A phenylalanine on a strand, in the company of loops rich in charged and polar side chains, marks the site studied here on a DUF551 domain-containing protein from Eubacteriales. The binder is an antibody Fv. Every structure and every effect on binding described below is inferred by computation, and none has been measured.

Target sequence: MEKFKETKEDGRWIPVAEGMPQKNCLYLITYENASGRHSDAAFYDPDPGAWFWDEEETQKVQRKILAWRPLPAPYQPEQ

Starting Fv: VH: QVQLQESGPGLVKPSQTLSLTCTVSAYSDGEDDDLNWIRQHPGKGLEWIGYILYDGDTYYNPSLKSRVTISRDTSKNQFSLKLSSVTAADTAVYYCARLDLKEYSSSWGQGTTLTVSS VL: DIQMTQSPSSLSASVGDRVTITCRASQNIKKFLAWYQQKPGKVPKPLIYSASTLQSGVPSRFSGSGSGTDFTLTISSLQPEDVATYFCHQWLDFETTFGAGTKLELK

Computed backbone of the complex, before any changes:
Amino acid sequence: MEKFKETKEDGRWIPVAEGMPQKNCLYLITYENASGRHSDAAFYDPDPGAWFWDEEETQKVQRKILAWRPLPAPYQPEQ
Amino acid sequence: QVQLQESGPGLVKPSQTLSLTCTVSAYSDGEDDDLNWIRQHPGKGLEWIGYILYDGDTYYNPSLKSRVTISRDTSKNQFSLKLSSVTAADTAVYYCARLDLKEYSSSWGQGTTLTVSS
Amino acid sequence: DIQMTQSPSSLSASVGDRVTITCRASQNIKKFLAWYQQKPGKVPKPLIYSASTLQSGVPSRFSGSGSGTDFTLTISSLQPEDVATYFCHQWLDFETTFGAGTKLELK
Repeated sequence: MEKFKETKEDGRWIPVAEGMPQKNCLYLITYENASGRHSDAAFYDPDPGAWFWDEEETQKVQRKILAWRPLPAPYQPEQ
Repeated sequence: QVQLQESGPGLVKPSQTLSLTCTVSAYSDGEDDDLNWIRQHPGKGLEWIGYILYDGDTYYNPSLKSRVTISRDTSKNQFSLKLSSVTAADTAVYYCARLDLKEYSSSWGQGTTLTVSS
Repeated sequence: DIQMTQSPSSLSASVGDRVTITCRASQNIKKFLAWYQQKPGKVPKPLIYSASTLQSGVPSRFSGSGSGTDFTLTISSLQPEDVATYFCHQWLDFETTFGAGTKLELK
């Protein structure tokens, strides 16, 4: 597994139906409500297979997540 | 501290639509008004009906999804439950409840009894 | 969905007894479990949240323990007013589920 390397990371969302993240860390997420689709960030813990707003897992995400993606690579000056 | 109160008709005939209202009176300091509807059949356990988030997004028990609508009044202090095509099997005590995941606590209304009878 | 298996379904105990009620989740729910007391003819009353934290105003004879899949509610010294049905409730999933309940009676 390559650190910080995503499969075509900069634009691809992964629908939850295709798979879930394998690491307990922060991801970008998509959810949907009556006003449309929204993006945010949330932590995913593979065991128990749940999303949290905080790393300490005290604030459960209470809506279905449609898709996720790894964070983009950090800002790199020049090039 | 959140106060919850259910209201409804008490008696509904089969095939009609049950309509219940939950009024939330808040000692709230701006917390979200998320709400669950839960029912308890006579002599039985609790069954989750559905959940509505502060922004109006809803989630329903799959066994009831085709018949249930949970909505929020534009005044934001009232939520409603509509359950269509009721039968005697829908006779239960209906509760509204707030599950406060930020405080890991819950508040329940007093419950309102709904009887489906000819 | 996450199934909650609660046991026993009923029990009788004497005033002063230590009472233990258990709940097992079908998958890891961490500490996202609550315990409720429902006295006859009354609404469910929250007792414990996050598996082990007492709700405000709950007598200290009540305690909860466990994490993951196995959880326990304990009444250290049963009192007559503790006659009730006790439910566990998982809220890790937004489609929350309840245990079937444990009916506690006095001998």

Numbering runs sequentially along each chain. Binder residues carry the prefix VH or VL, and residues without one belong to the target. At the start, VL covers Pro48, Phe52 and Lys60, while VH meets Asn33 and much of the stretch from Thr58 to Lys64. Each design is built on, and compared with, the best so far, called the parent.

What happens with VH D34S and VL W91F? VH Asp34, in CDR-H1, has no lasting target contact, and VL Trp91, in CDR-L3, only grazes Gln62. Predicted affinity rises sharply, and this design becomes the parent. VH Ser34 makes no steady contact and VL Phe91 merely brushes Lys60, so their own contacts do not explain the gain. The smaller side chains may let the loops settle differently: VH Leu53 now rests against Gln62 and VH Tyr104 hydrogen-bonds to the Lys60 backbone, although VH Asp57 and VH Tyr59 lose some packing.

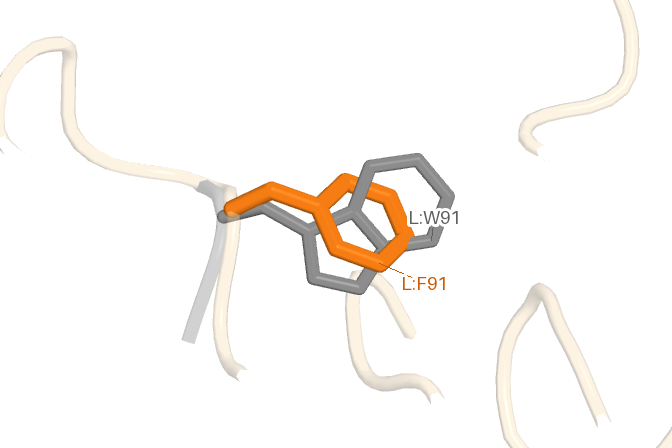
VL W91F, with no target residue near enough to draw; close-ups show old side chains in gray, new ones in orange and target residues in blue. Throughout, dashed lines are the polar contacts of just the one model drawn; the text counts only contacts that most of the models share.

How does VH L53F with VL L92V/D93E/F94I fare? VH Leu53 lies against Gln62. In CDR-L3, VL Leu92 covers Pro48 and Phe52, both it and VL Asp93 form backbone hydrogen bonds with Lys60, and VL Phe94 lies along Gln62, Arg63 and Lys64. Predicted binding is greatly reduced, and no reliable complex emerges. Valine and isoleucine remain hydrophobic but may cover these surfaces less well, though no single edit can be blamed.

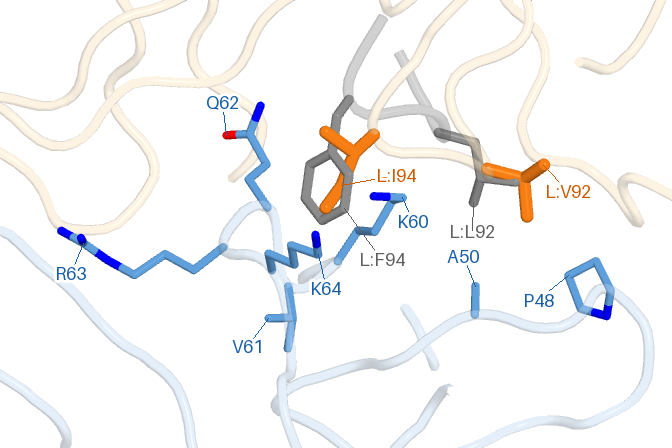
VL L92V/F94I beside Pro48, Ala50 and Lys60 through Lys64.

What follows from VH Y51I/D55A with VL F32W/D93L? In CDR-H2, VH Tyr51 hydrogen-bonds to Gln62, while VH Asp55 bonds to Asn33 and forms a salt bridge with Arg63. VL Phe32, in CDR-L1, sits against Phe52, Thr58 and Lys60, and VL Asp93 has its backbone bond to Lys60. The design is expected to be a much weaker binder, with no dependable placement on the target. Both VH edits remove polar partners, and tryptophan may crowd the VL side.

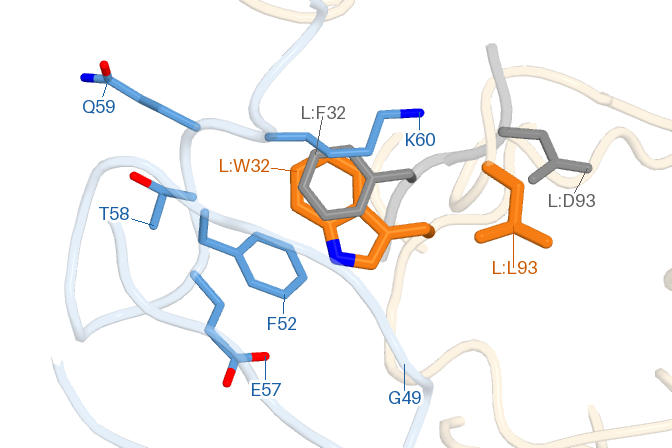
VL F32W/D93L near Phe52 and Glu57 through Lys60.

Where do VH Y59F and VL K30D lead? VH Tyr59 leans on Lys64 and hydrogen-bonds to its backbone. VL Lys30 touches Pro48 and forms salt bridges with Asp45 and Glu57. Predicted affinity decreases. VH Phe59 still leans on Lys64 but lacks the hydroxyl for the bond, and VL Asp30 puts a negative charge close to Glu57. The lost bond, the likely repulsion or both could be responsible.

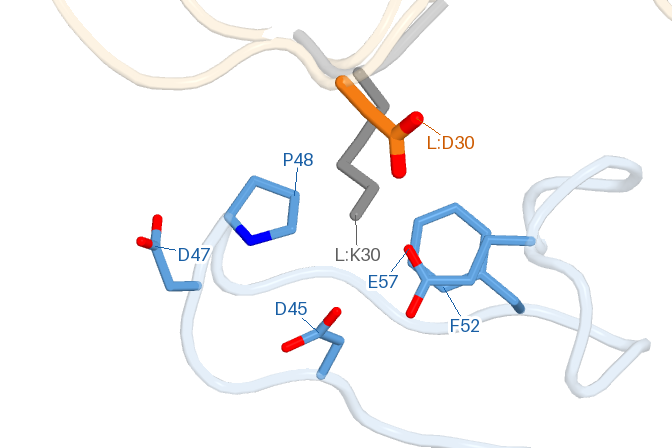
VL K30D among Asp45, Asp47, Pro48, Phe52 and Glu57.

What about VH Y54W with VL L92G? VH Tyr54, in CDR-H2, makes no steady contact, whereas VL Leu92 covers Pro48 and Phe52 and bonds to Lys60 through its backbone. Predicted affinity falls steeply, and the binding arrangement becomes uncertain. Glycine leaves no side chain on that hydrophobic patch and can loosen a loop, making it the likelier cause, though the tryptophan is not tested separately.

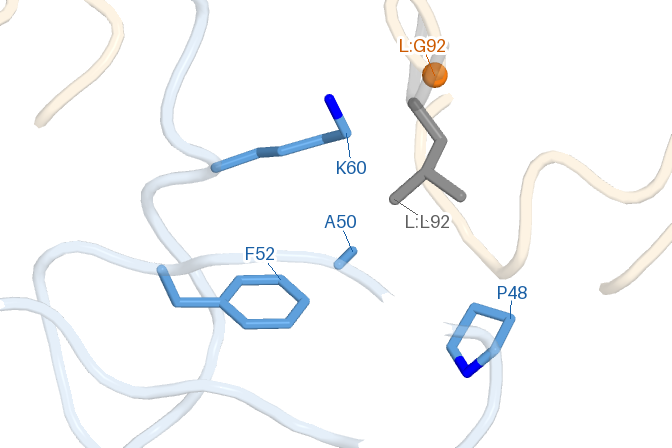
VL L92G facing Pro48, Ala50, Phe52 and Lys60.

How do VH K102S and VL L92H affect the complex? VH Lys102, in CDR-H3, rests on Gln59 and bonds to it through its backbone, and VL Leu92 again starts on Pro48 and Phe52. Predicted binding is much reduced, without a trustworthy model of the complex. A flat, polar histidine is plausibly a poor substitute for leucine on nonpolar rings, but the shortened VH side chain may contribute.

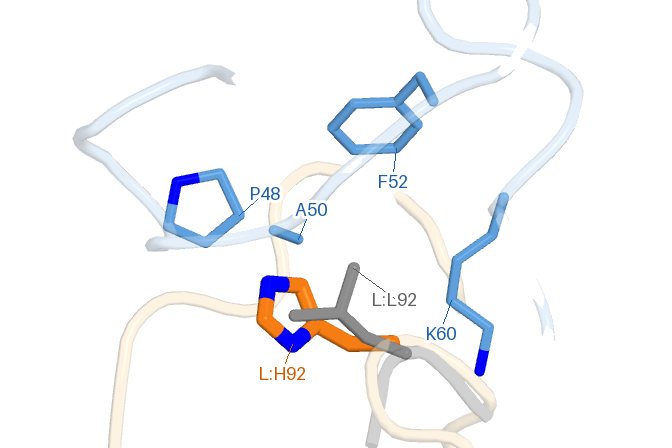
VL L92H overlaid on the parent's pose, near Pro48, Ala50, Phe52 and Lys60.

What does VH L101Y/Y104W do in CDR-H3? VH Leu101 touches Gln62, while VH Tyr104 lies against Gln59 and hydrogen-bonds to the Lys60 backbone. This design is expected to be a weaker binder. VH Tyr101 keeps the Gln62 contact, but VH Trp104 only skims Thr58, and VL Phe94 comes away from Lys64. The larger rings appear to add bulk without finding new polar partners.

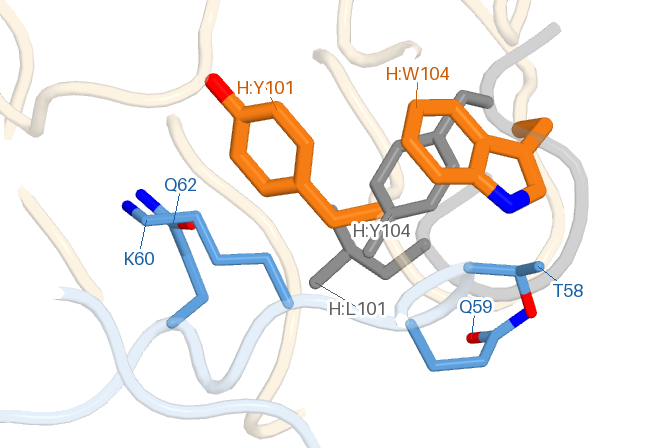
VH L101Y/Y104W beside Thr58, Gln59, Lys60 and Gln62.

What results from VH D55Y with VL N28Y/K30E/F32L? VH Asp55 engages Asn33 and Arg63. In CDR-L1, VL Asn28 hydrogen-bonds to Asp47 and touches Pro48, VL Lys30 pairs with Asp45 and Glu57, and VL Phe32 meets Phe52, Thr58 and Lys60. Predicted affinity drops a long way, and no convincing pose is found. Possible causes include the lost charge opposite Arg63, a glutamate facing acidic residues and a missing ring beside Phe52.

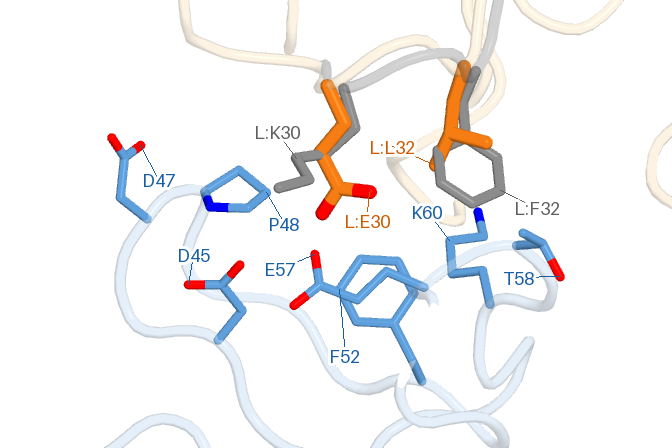
VL K30E/F32L overlaid on the parent's pose, near Asp45, Phe52, Glu57 and Lys60.

How does the site respond to VH L53N with VL F32Y/L92R/F94R? VH Leu53 touches Gln62, VL Phe32 and VL Leu92 share Phe52, and VL Phe94 spans Gln62 to Lys64. There is a large decrease in predicted affinity, with no reliable complex. Every edit makes a hydrophobic contact residue more polar, and the arginines would sit near the positive Lys60, Arg63 and Lys64, which probably compounds the loss.

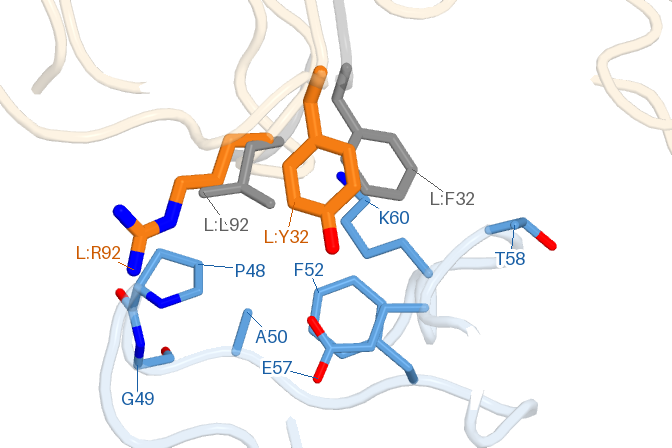
VL F32Y/L92R overlaid on the parent's pose, near Pro48, Phe52 and Lys60.

What comes of VH D55W and VL N28F? VH Asp55 bonds to Asn33 and pairs with Arg63, and VL Asn28 bonds to Asp47 beside Pro48. The result is expected to be a far weaker binder, and its position on the target is unresolved. Neither aromatic side chain can reproduce the polar interactions it displaces, which suggests that at least one of these sites needs a small polar residue.

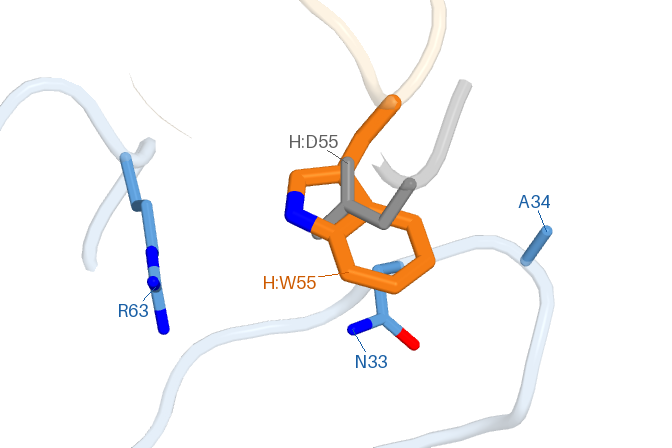
VH D55W next to Asn33, Ala34 and Arg63.

And VH Y59F/Y104K with VL F32E/E95Q? VH Tyr59 and VH Tyr104 bond to the backbone at Lys64 and Lys60, respectively. VL Phe32 sits against Phe52, Thr58 and Lys60, while VL Glu95 has no steady contact. Predicted binding is heavily reduced, and no credible pose remains. Losing both tyrosine hydroxyls could matter, as could placing a charge against the Phe52 ring.

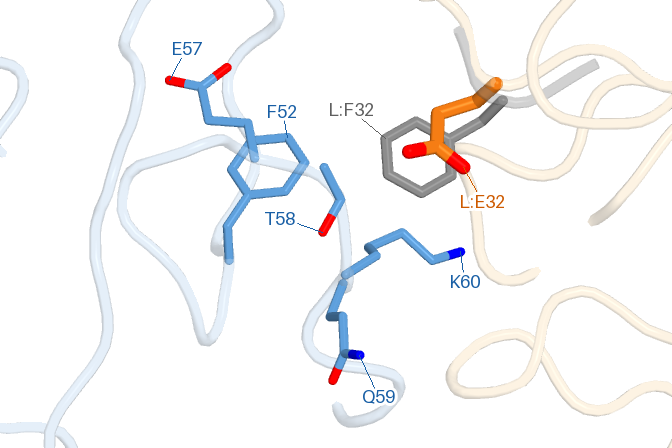
VL F32E overlaid on the parent's pose, near Phe52 and Glu57 through Lys60.

What is the effect of VH D32G/L101Q? VH Asp32, in CDR-H1, has no lasting contact, and VH Leu101 touches Gln62. Predicted binding is improved, and both edits pass into the new parent. VH Gln101 lies along Gln59 and Lys60, bonding to Gln59 through its own backbone and also to the backbone of Lys60, a bond VH Tyr104 gives up. VH Gly32 grazes Gln59 and Gln62, and VH Glu31 reaches Trp53. Glutamine seems well suited to this polar stretch, although glycine may help by letting CDR-H1 approach.

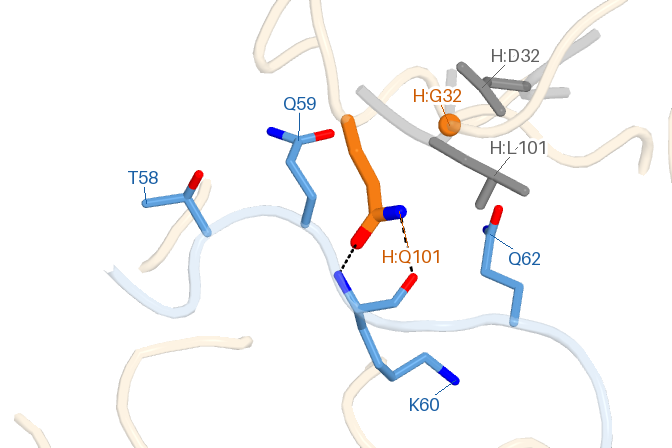
VH D32G/L101Q beside Thr58, Gln59, Lys60 and Gln62.

How does VL K30R/L92G compare? VL Lys30 pairs with Asp45 and Glu57, and VL Leu92 covers Pro48 and Phe52. Predicted affinity falls markedly, leaving no dependable model of the complex. Arginine preserves the positive charge, so suspicion rests mainly on glycine, which also appears in the earlier design with VH Y54W.

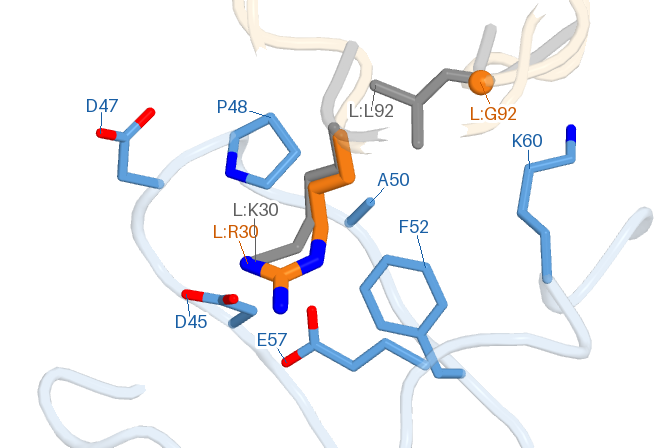
VL K30R/L92G overlaid on the parent's pose, near Asp45, Pro48, Phe52, Glu57 and Lys60.

What happens with VH G30T and VL K30V/D93S/T96Q? VH Gly30 and VL Thr96 make no steady contact, VL Asp93 now only brushes Lys60, and VL Lys30 has its salt bridges and its contact with Pro48. Predicted affinity increases, and this design takes over as the parent. VL Val30 keeps only the Pro48 contact, VL Ser93 still brushes Lys60, and the other new residues stay clear of the target. Nearby, VL Phe91 gains a backbone hydrogen bond to Lys60. No single edit can take the credit, but the salt bridges appear dispensable, as exposed ones often are.

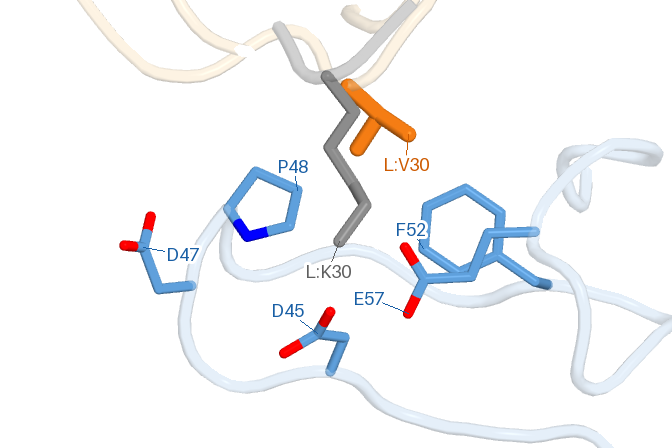
VL K30V among Asp45, Asp47, Pro48, Phe52 and Glu57.

Where does VH D57E/K102T leave things? VH Asp57, in CDR-H2, forms a salt bridge with Arg63, and VH Lys102 by now only skims Gln59. Predicted binding is essentially unchanged, so the parent stays. VH Glu57 rests against Asn33 instead of pairing with Arg63, and VH Thr102 still skims Gln59. The bridge may be expendable because other acidic VH residues serve Arg63.

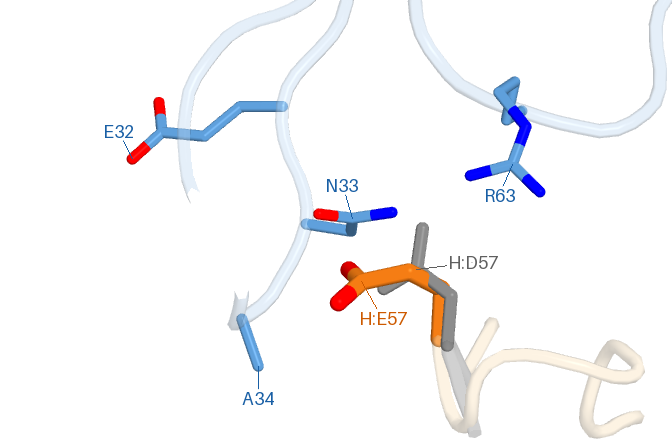
VH D57E near Glu32, Asn33, Ala34 and Arg63.

What do VH L53R and VL F94T bring? VH Leu53 lies against Gln62 and Arg63, and VL Phe94 runs along Gln62, Arg63 and Lys64. Predicted affinity falls. VH Arg53 keeps the Gln62 contact but brings a positive charge close to Arg63, while VL Thr94 merely grazes Lys60. Hydrogen bonds from VH Glu31, VH Asp33 and VH Tyr51 to Gln62 also disappear. Repulsion and lost packing probably unsettle this stretch together.

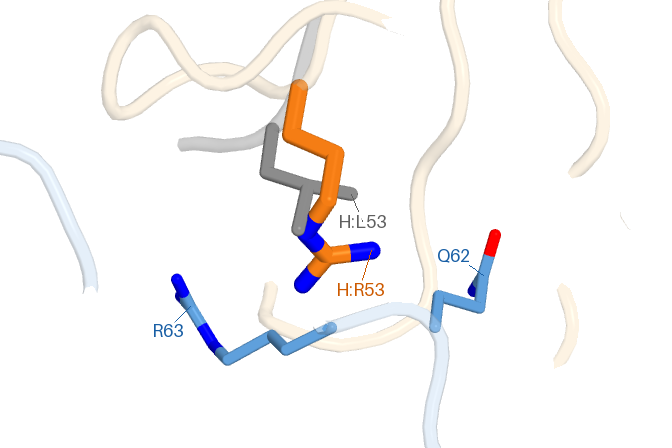
VH L53R beside Gln62 and Arg63.

The best design overall carries VH G30T/D32G/D34S/L101Q and VL K30V/W91F/D93S/T96Q. It is expected to be a much stronger binder than the starting Fv, and its interface is modelled with confidence.

Final Fv: VH: QVQLQESGPGLVKPSQTLSLTCTVSAYSDTEGDSLNWIRQHPGKGLEWIGYILYDGDTYYNPSLKSRVTISRDTSKNQFSLKLSSVTAADTAVYYCARLDQKEYSSSWGQGTTLTVSS VL: DIQMTQSPSSLSASVGDRVTITCRASQNIVKFLAWYQQKPGKVPKPLIYSASTLQSGVPSRFSGSGSGTDFTLTISSLQPEDVATYFCHQFLSFEQTFGAGTKLELK

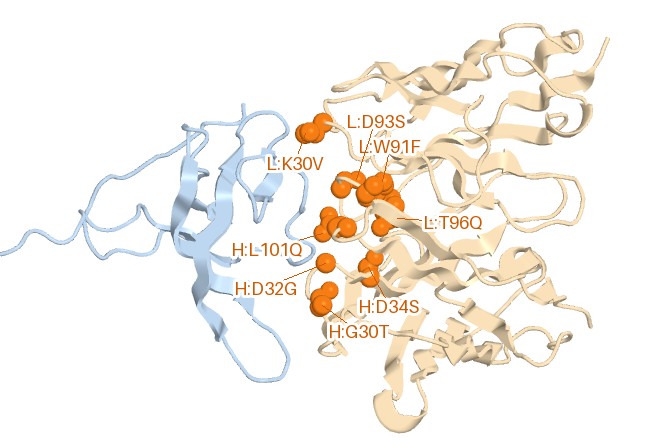
The final complex, with the target pale blue, the binder pale orange and side chains that differ from the start as orange spheres.

The predictions favor hydrophobic cover for the target's Pro48, Ala50 and Phe52, supplied by VL Leu92 and VL Phe32, with VL Phe94 and VH Leu53 lying against the long side chains from Gln62 onward. Every design that replaces one of these has lower predicted affinity, though none changes one alone.

Around that core, they favor hydrogen bonds to the target's backbone: VH Gln101 at Lys60, VH Tyr51 at Gln62 and VH Tyr59 at Lys64. Small polar residues suit the edges, with VH Asp55 facing Asn33 and Arg63 and VL Asn28 facing Asp47. VL position 30 can be neutral, and compact residues at VH 32, VH 34 and VL 91 accompany predicted gains.

The predictions argue against a negative charge near Glu57, a positive charge near Arg63, bulky rings in place of the small polar contacts, and smaller or more polar substitutes for VL Leu92.